# Side-chain changes in a nanobody against the MsrB domain of Streptococcus pyogenes MsrA/MsrB

The target is the MsrB domain of peptide methionine sulfoxide reductase MsrA/MsrB from Streptococcus pyogenes serotype M3.

Target sequence: ATEIKAKLSADEYRVTQKNETEKAFSNRYWDSFDAGIYVDVVTGEPLFSSKDKFESGCGWPSFSRPISPDVVRYKEDKSFNMTRTEVRSRSGNSHLGHVFTDGPKDQGGLRYCINSLSITFIPK

Starting nanobody (VHH), numbered sequentially rather than by an antibody scheme: EVQLLESGGGEVQPGGSLRLSCAASGFTISDYAMSWYRQAPGKQREWVSVILDDGSTRYAESVKGRFTISRDNAKNTLYLQMSSLRAEDTAVYYCAKPYEGFTHYGAREMGYWGQGTLVTVKP

Nothing here is measured in an assay; all structures and effects on binding are computed predictions.

## A107E

For the A107E mutant, predicted affinity stays about level with the starting design, which is the initial reference. Binder A107, in CDR3, has no steady contact with the target. Glutamate packs against target D102 and hydrogen bonds to it through the binder backbone, but also brings like charges together, which may cancel the benefit. The change is not kept.

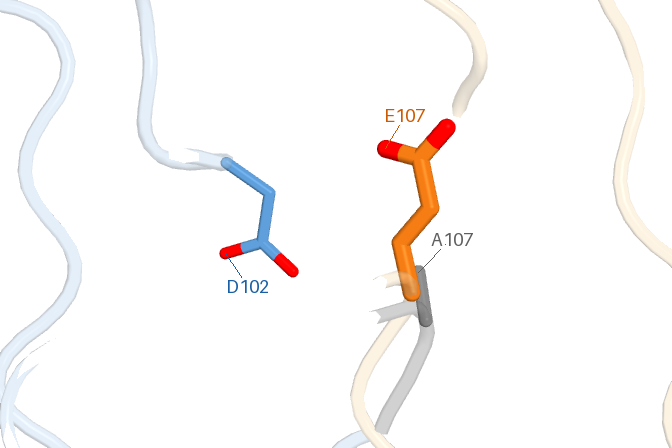
A107E beside target D102, with the old side chain in gray, the new one in orange and the target in blue. Each close-up shows one of several predicted models, with close polar atoms joined by dashes; only those that persist from model to model count as bonds in the text.

## Y99E

The computed strength of binding persists with Y99E. The CDR3 tyrosine rests against target M82, whereas glutamate finds no lasting partner. The pose shifts: binder Y37 gains a hydrogen bond to the backbone of target G57, while binder Q44 and E61 lose theirs to target G103 and E55. These gains and losses may balance, and Y99 stays.

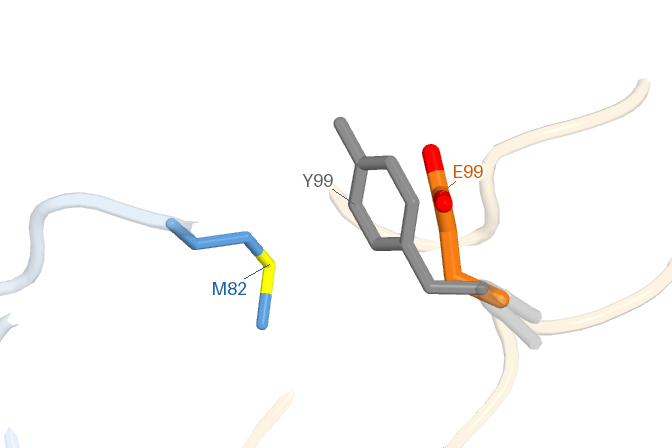
Y99E shown with target M82.

## Y99F

Carrying Y99F, the binder is expected to attach about as firmly as the reference. Without the hydroxyl, the ring only grazes target M82. Binder T103 replaces F102 against target F80, binder H104 reaches target T21, and binder E109 loses its salt bridge to target R84. The loop appears to trade contacts without net benefit, and the change is dropped.

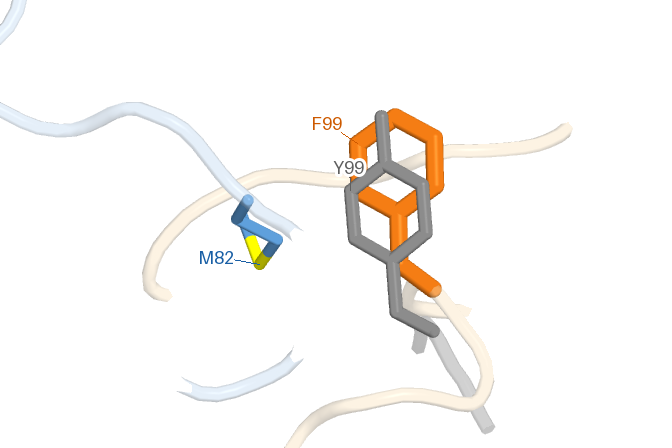
Y99F shown with target M82.

## Y99D

The modelled complex bearing Y99D is likely no different in tightness from the reference. Like glutamate, aspartate gives up the packing on target M82, and the pose shifts, here allowing a salt bridge between binder D53 and target K23. Together, the mutants at position 99 suggest that its contact with M82 is dispensable. The starting design remains the reference.

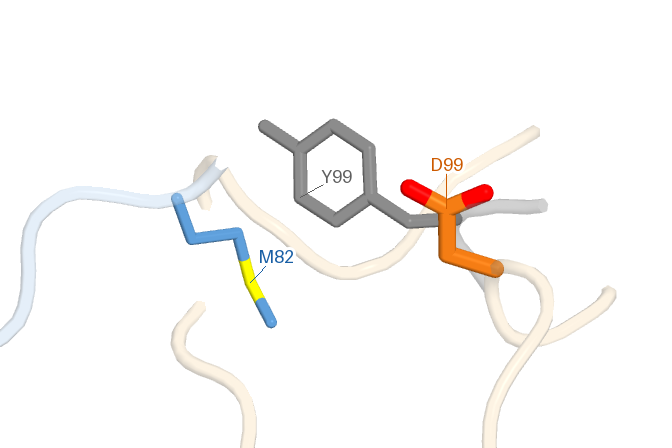
Y99D shown with target M82.

## R108S

With R108S, predicted affinity rises relative to the reference. The CDR3 arginine lies against target F100 and D102. Serine keeps the F100 contact and hydrogen bonds to D102 through both backbone and side chain. Nearby, binder H104 settles on target W60, binder Y105 moves from W60 to target A24 and F25, and binder E109 loses its salt bridge to target R84.

In this background, the small residue may help the loop bring its backbone up to D102. The R108S mutant becomes the reference.

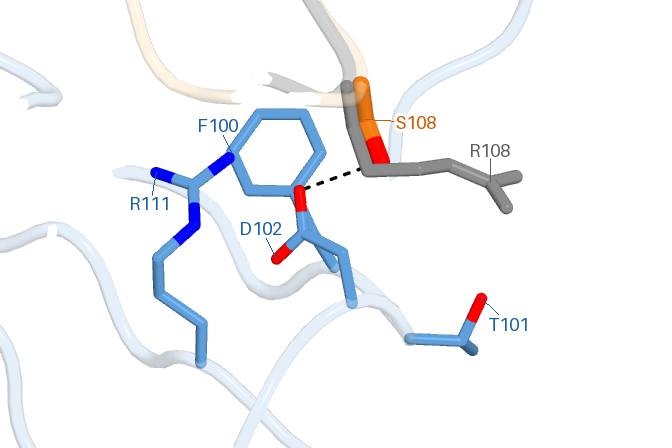
R108S among target F100, T101, D102 and R111.

## E109V

For the E109V mutant, the predicted strength of binding shrinks sharply. In the reference, CDR3 residue E109 packs against target F100 and forms a salt bridge with target R111. Valine is shorter and uncharged, so loss of that pairing is a plausible cause. The mutant cannot be placed on the target with confidence, leaving its contacts unknown. E109 is retained.

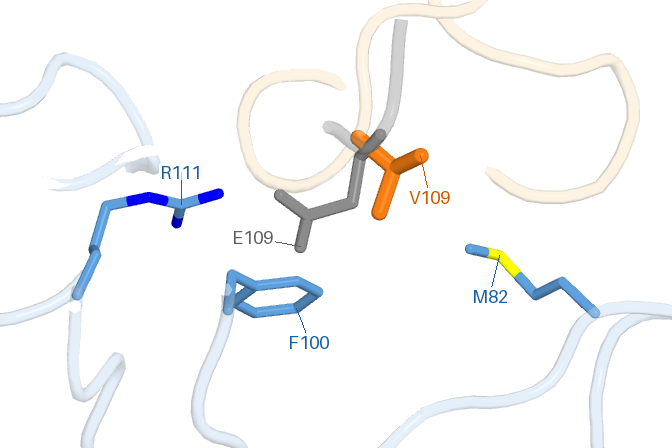
E109V with target M82, F100 and R111.

## F102M

Carrying F102M, the binder is predicted to attach more firmly. Both side chains at this CDR3 position pack against target F80 and M82, and binder Y99 loses its contact with M82, so the contacts alone do not explain the gain. Flexible methionine may fit this hydrophobic patch more closely than a rigid ring does. F102M joins R108S in the reference.

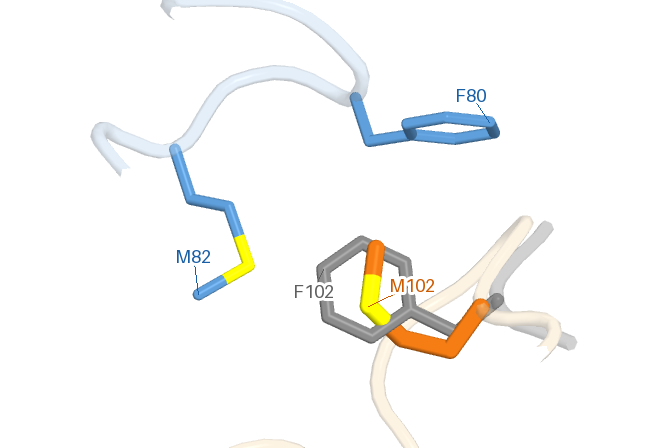
F102M beside target F80 and M82.

## H104I

The modelled complex bearing H104I is likely looser than the reference. The CDR3 histidine contacts target W60 and C113, while isoleucine reaches only W60. Binder Y99 regains target M82, but binder M102 loses it, binder A107 leaves target D102, and a salt bridge between binder D54 and target K23 disappears. A branched, nonpolar side chain may sit poorly here and disturb its neighbours. The change is not kept.

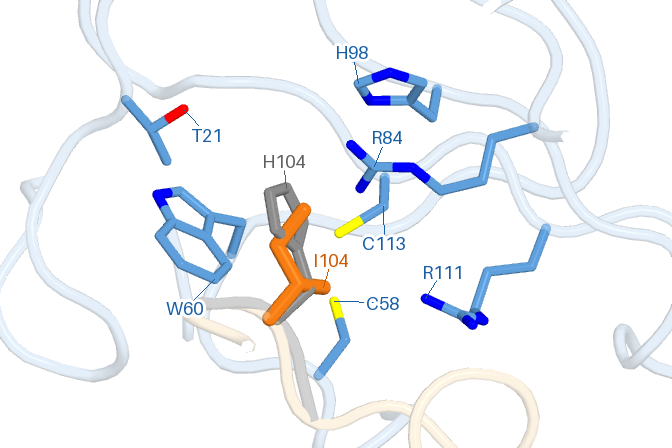
H104I among target residues including C58, W60, H98 and C113.

## R58H

For the R58H mutant, computed affinity rises slightly. The CDR2 arginine lies across target F25 and W30 and hydrogen bonds to the F25 backbone. Histidine keeps the packing without that bond. Elsewhere, binder H104 gains contact with target F100 and binder Y105 leaves target F25. Covering the aromatic patch seems to matter more than the hydrogen bond, and R58H is carried forward.

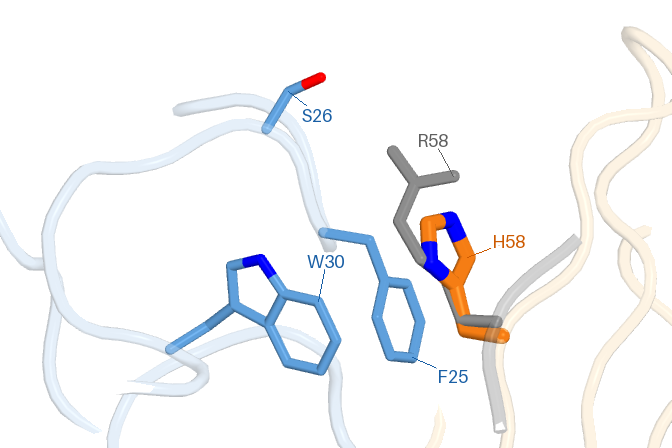
R58H beside target F25, S26 and W30.

## H58Y and H104G

With H58Y and H104G together, the predicted strength of binding holds about steady. Tyrosine covers target F25 and W30 as histidine does. At position 104, glycine gives up packing against target W60, F100 and C113 and merely brushes target C58 and W60.

Binder Y99 and Y105 gain contacts with target N81 and F25, respectively, and the backbone of binder A107 hydrogen bonds to target D102. These additions may compensate, but the effects of the two changes cannot be separated. Neither is kept.

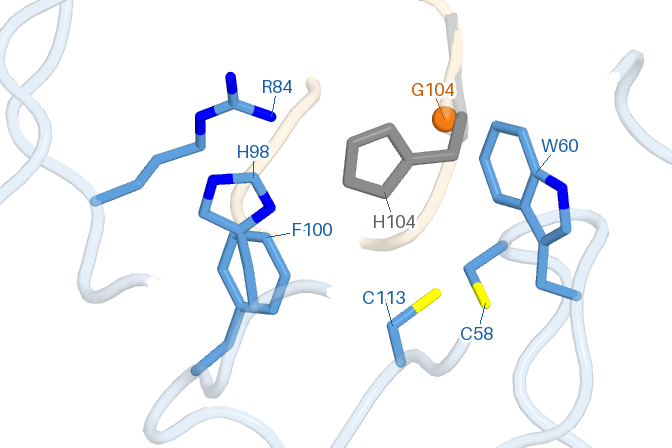
H104G among target residues including C58, W60, F100 and C113.

## H58V and H104S

Carrying H58V and H104S, the binder is expected to attach more firmly than the reference. Valine preserves the packing on target F25 and W30, so that contact needs no ring. Serine stays against target W60 but lacks histidine's contacts with target F100 and C113. The binder backbone gains hydrogen bonds from T103 to target W60 and from A107 to target D102.

A small residue at 104 may let CDR3 settle closer, and nonpolar valine may suit the aromatic patch, but neither change can be credited alone. Both enter the reference.

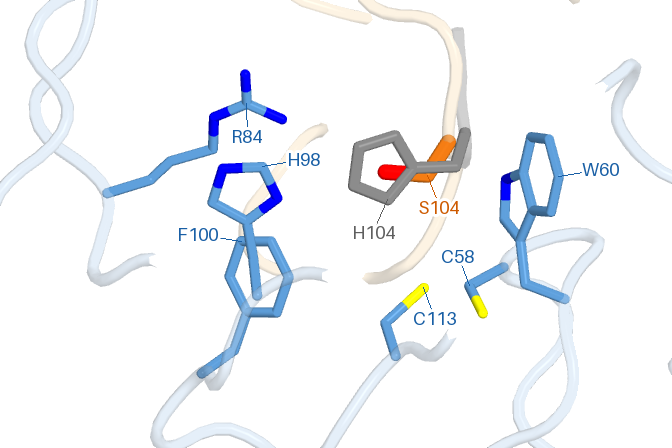
H104S among target residues including C58, W60, F100 and C113.

## E100S

The complex bearing E100S is predicted to be about as tight as the reference. Glutamate and serine at this CDR3 position both only skim target F80, which suggests that the charge contributes little. Binder S104 gains contact with target C58, while binder T103 loses its backbone hydrogen bond to target W60. The reference is unchanged.

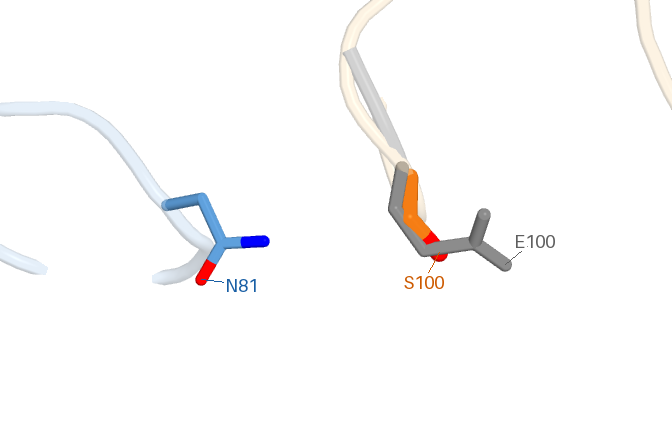
E100S shown with target N81.

## S108R

For the S108R mutant, which restores the starting residue, predicted affinity stays level. Arginine loses serine's side-chain hydrogen bond to target D102, but packs against target F100 and D102 and keeps the backbone hydrogen bond that it lacks in the starting design.

The earlier gain from serine may therefore reflect backbone placement more than the hydroxyl itself, with the intervening changes now supporting that placement for either residue. S108 stays.

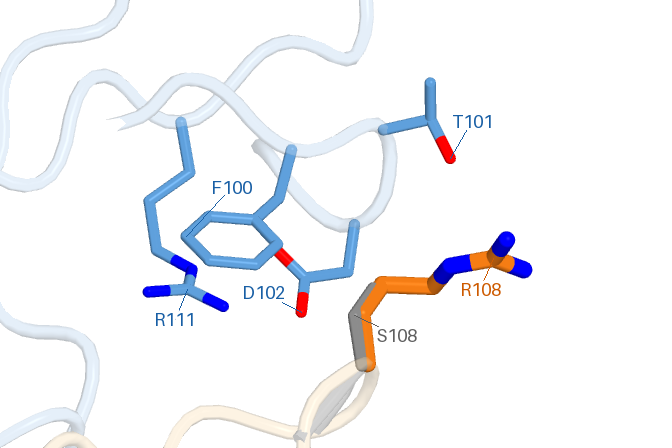
S108R among target F100, T101, D102 and R111.

## G101E

The computed strength of binding is essentially unchanged by G101E. The CDR3 glycine scarcely reaches target F80, whereas glutamate packs against it. Binder M102 also gains contact with target R84, but the hydrogen bond from the binder T103 backbone to target W60 is lost. The added packing may only offset that loss, and the change is dropped.

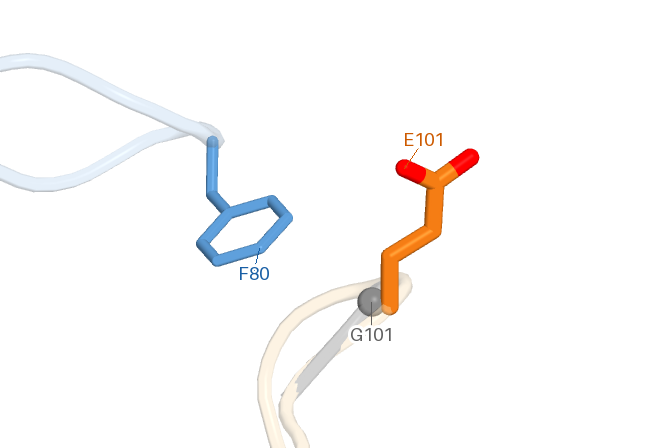
G101E beside target F80.

## V50I and G106Q

Carrying V50I and G106Q, the binder is predicted to attach far less firmly. In the reference, CDR2 residue V50 packs against target F25, and CDR3 residue G106 lightly touches target G57, C58, D102 and R111. The mutant yields no reliable pose from which to read new contacts.

Glutamine may crowd a tight space or disfavor a backbone shape that glycine allows, and isoleucine may be too large beside F25. Either change, or both, could be responsible, and neither is kept.

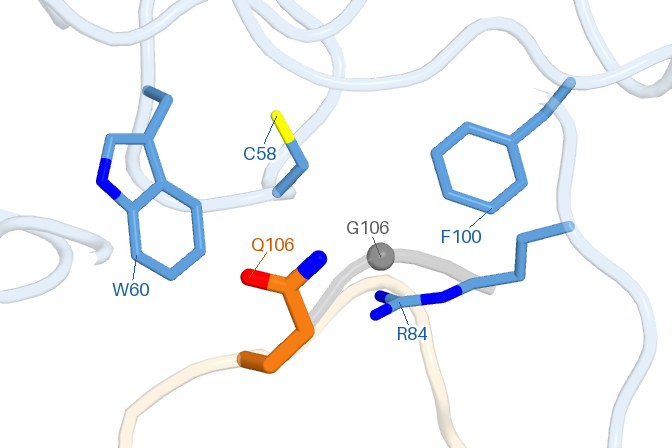
G106Q with target C58, W60, R84 and F100, with the old binder laid onto the new pose.

## The design carrying R58V, F102M, H104S and R108S

The best design overall is the reference established by H58V and H104S. It is predicted to bind far better than the starting nanobody, and its interface is modelled with confidence.

Final sequence: EVQLLESGGGEVQPGGSLRLSCAASGFTISDYAMSWYRQAPGKQREWVSVILDDGSTVYAESVKGRFTISRDNAKNTLYLQMSSLRAEDTAVYYCAKPYEGMTSYGASEMGYWGQGTLVTVKP

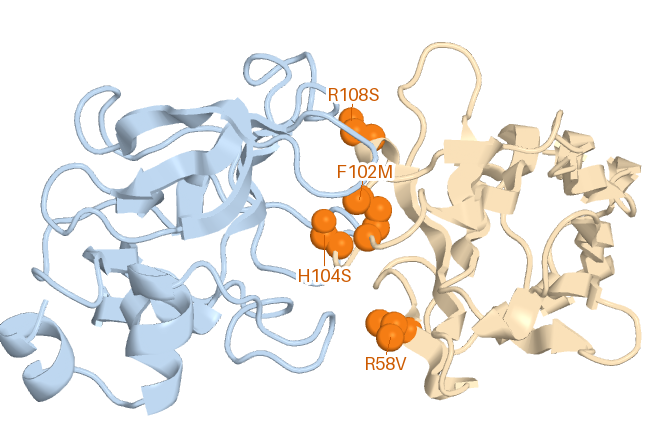
The whole final complex, with the target in pale blue, the binder in pale orange and the side chains that differ from the start as orange spheres.

The predictions favor a binder that covers the target's exposed hydrophobic residues. Binder W47, V50, L52 and V58 gather around target F25, with V58 also reaching target W30. Position 58 accepts several side chains that preserve this packing and does not need a charge. Against target F80 and M82, methionine is favored over phenylalanine at binder position 102. Framework residues Q44 and E61 add hydrogen bonds, the former to the backbone of target G103 and K105 and the latter to target E55, although neither is varied here.

Along the rest of CDR3, the predictions favor a backbone close enough to hydrogen bond with the target: binder T103 to target W60, binder Y105 to target C58, and binder A107 and S108 to target D102. Serine suits position 104, at least alongside V58, and suits position 108, where arginine does about as well in the final background. Glutamate is favored at 109, paired with target R111, even though it lies near the like charge of target D102.

The changes tried at binder positions 99, 100, 101 and 107 offer no predicted advantage. Those the predictions advise against are isoleucine at 104 and, most strongly, valine at 109 and the combination of V50I with G106Q.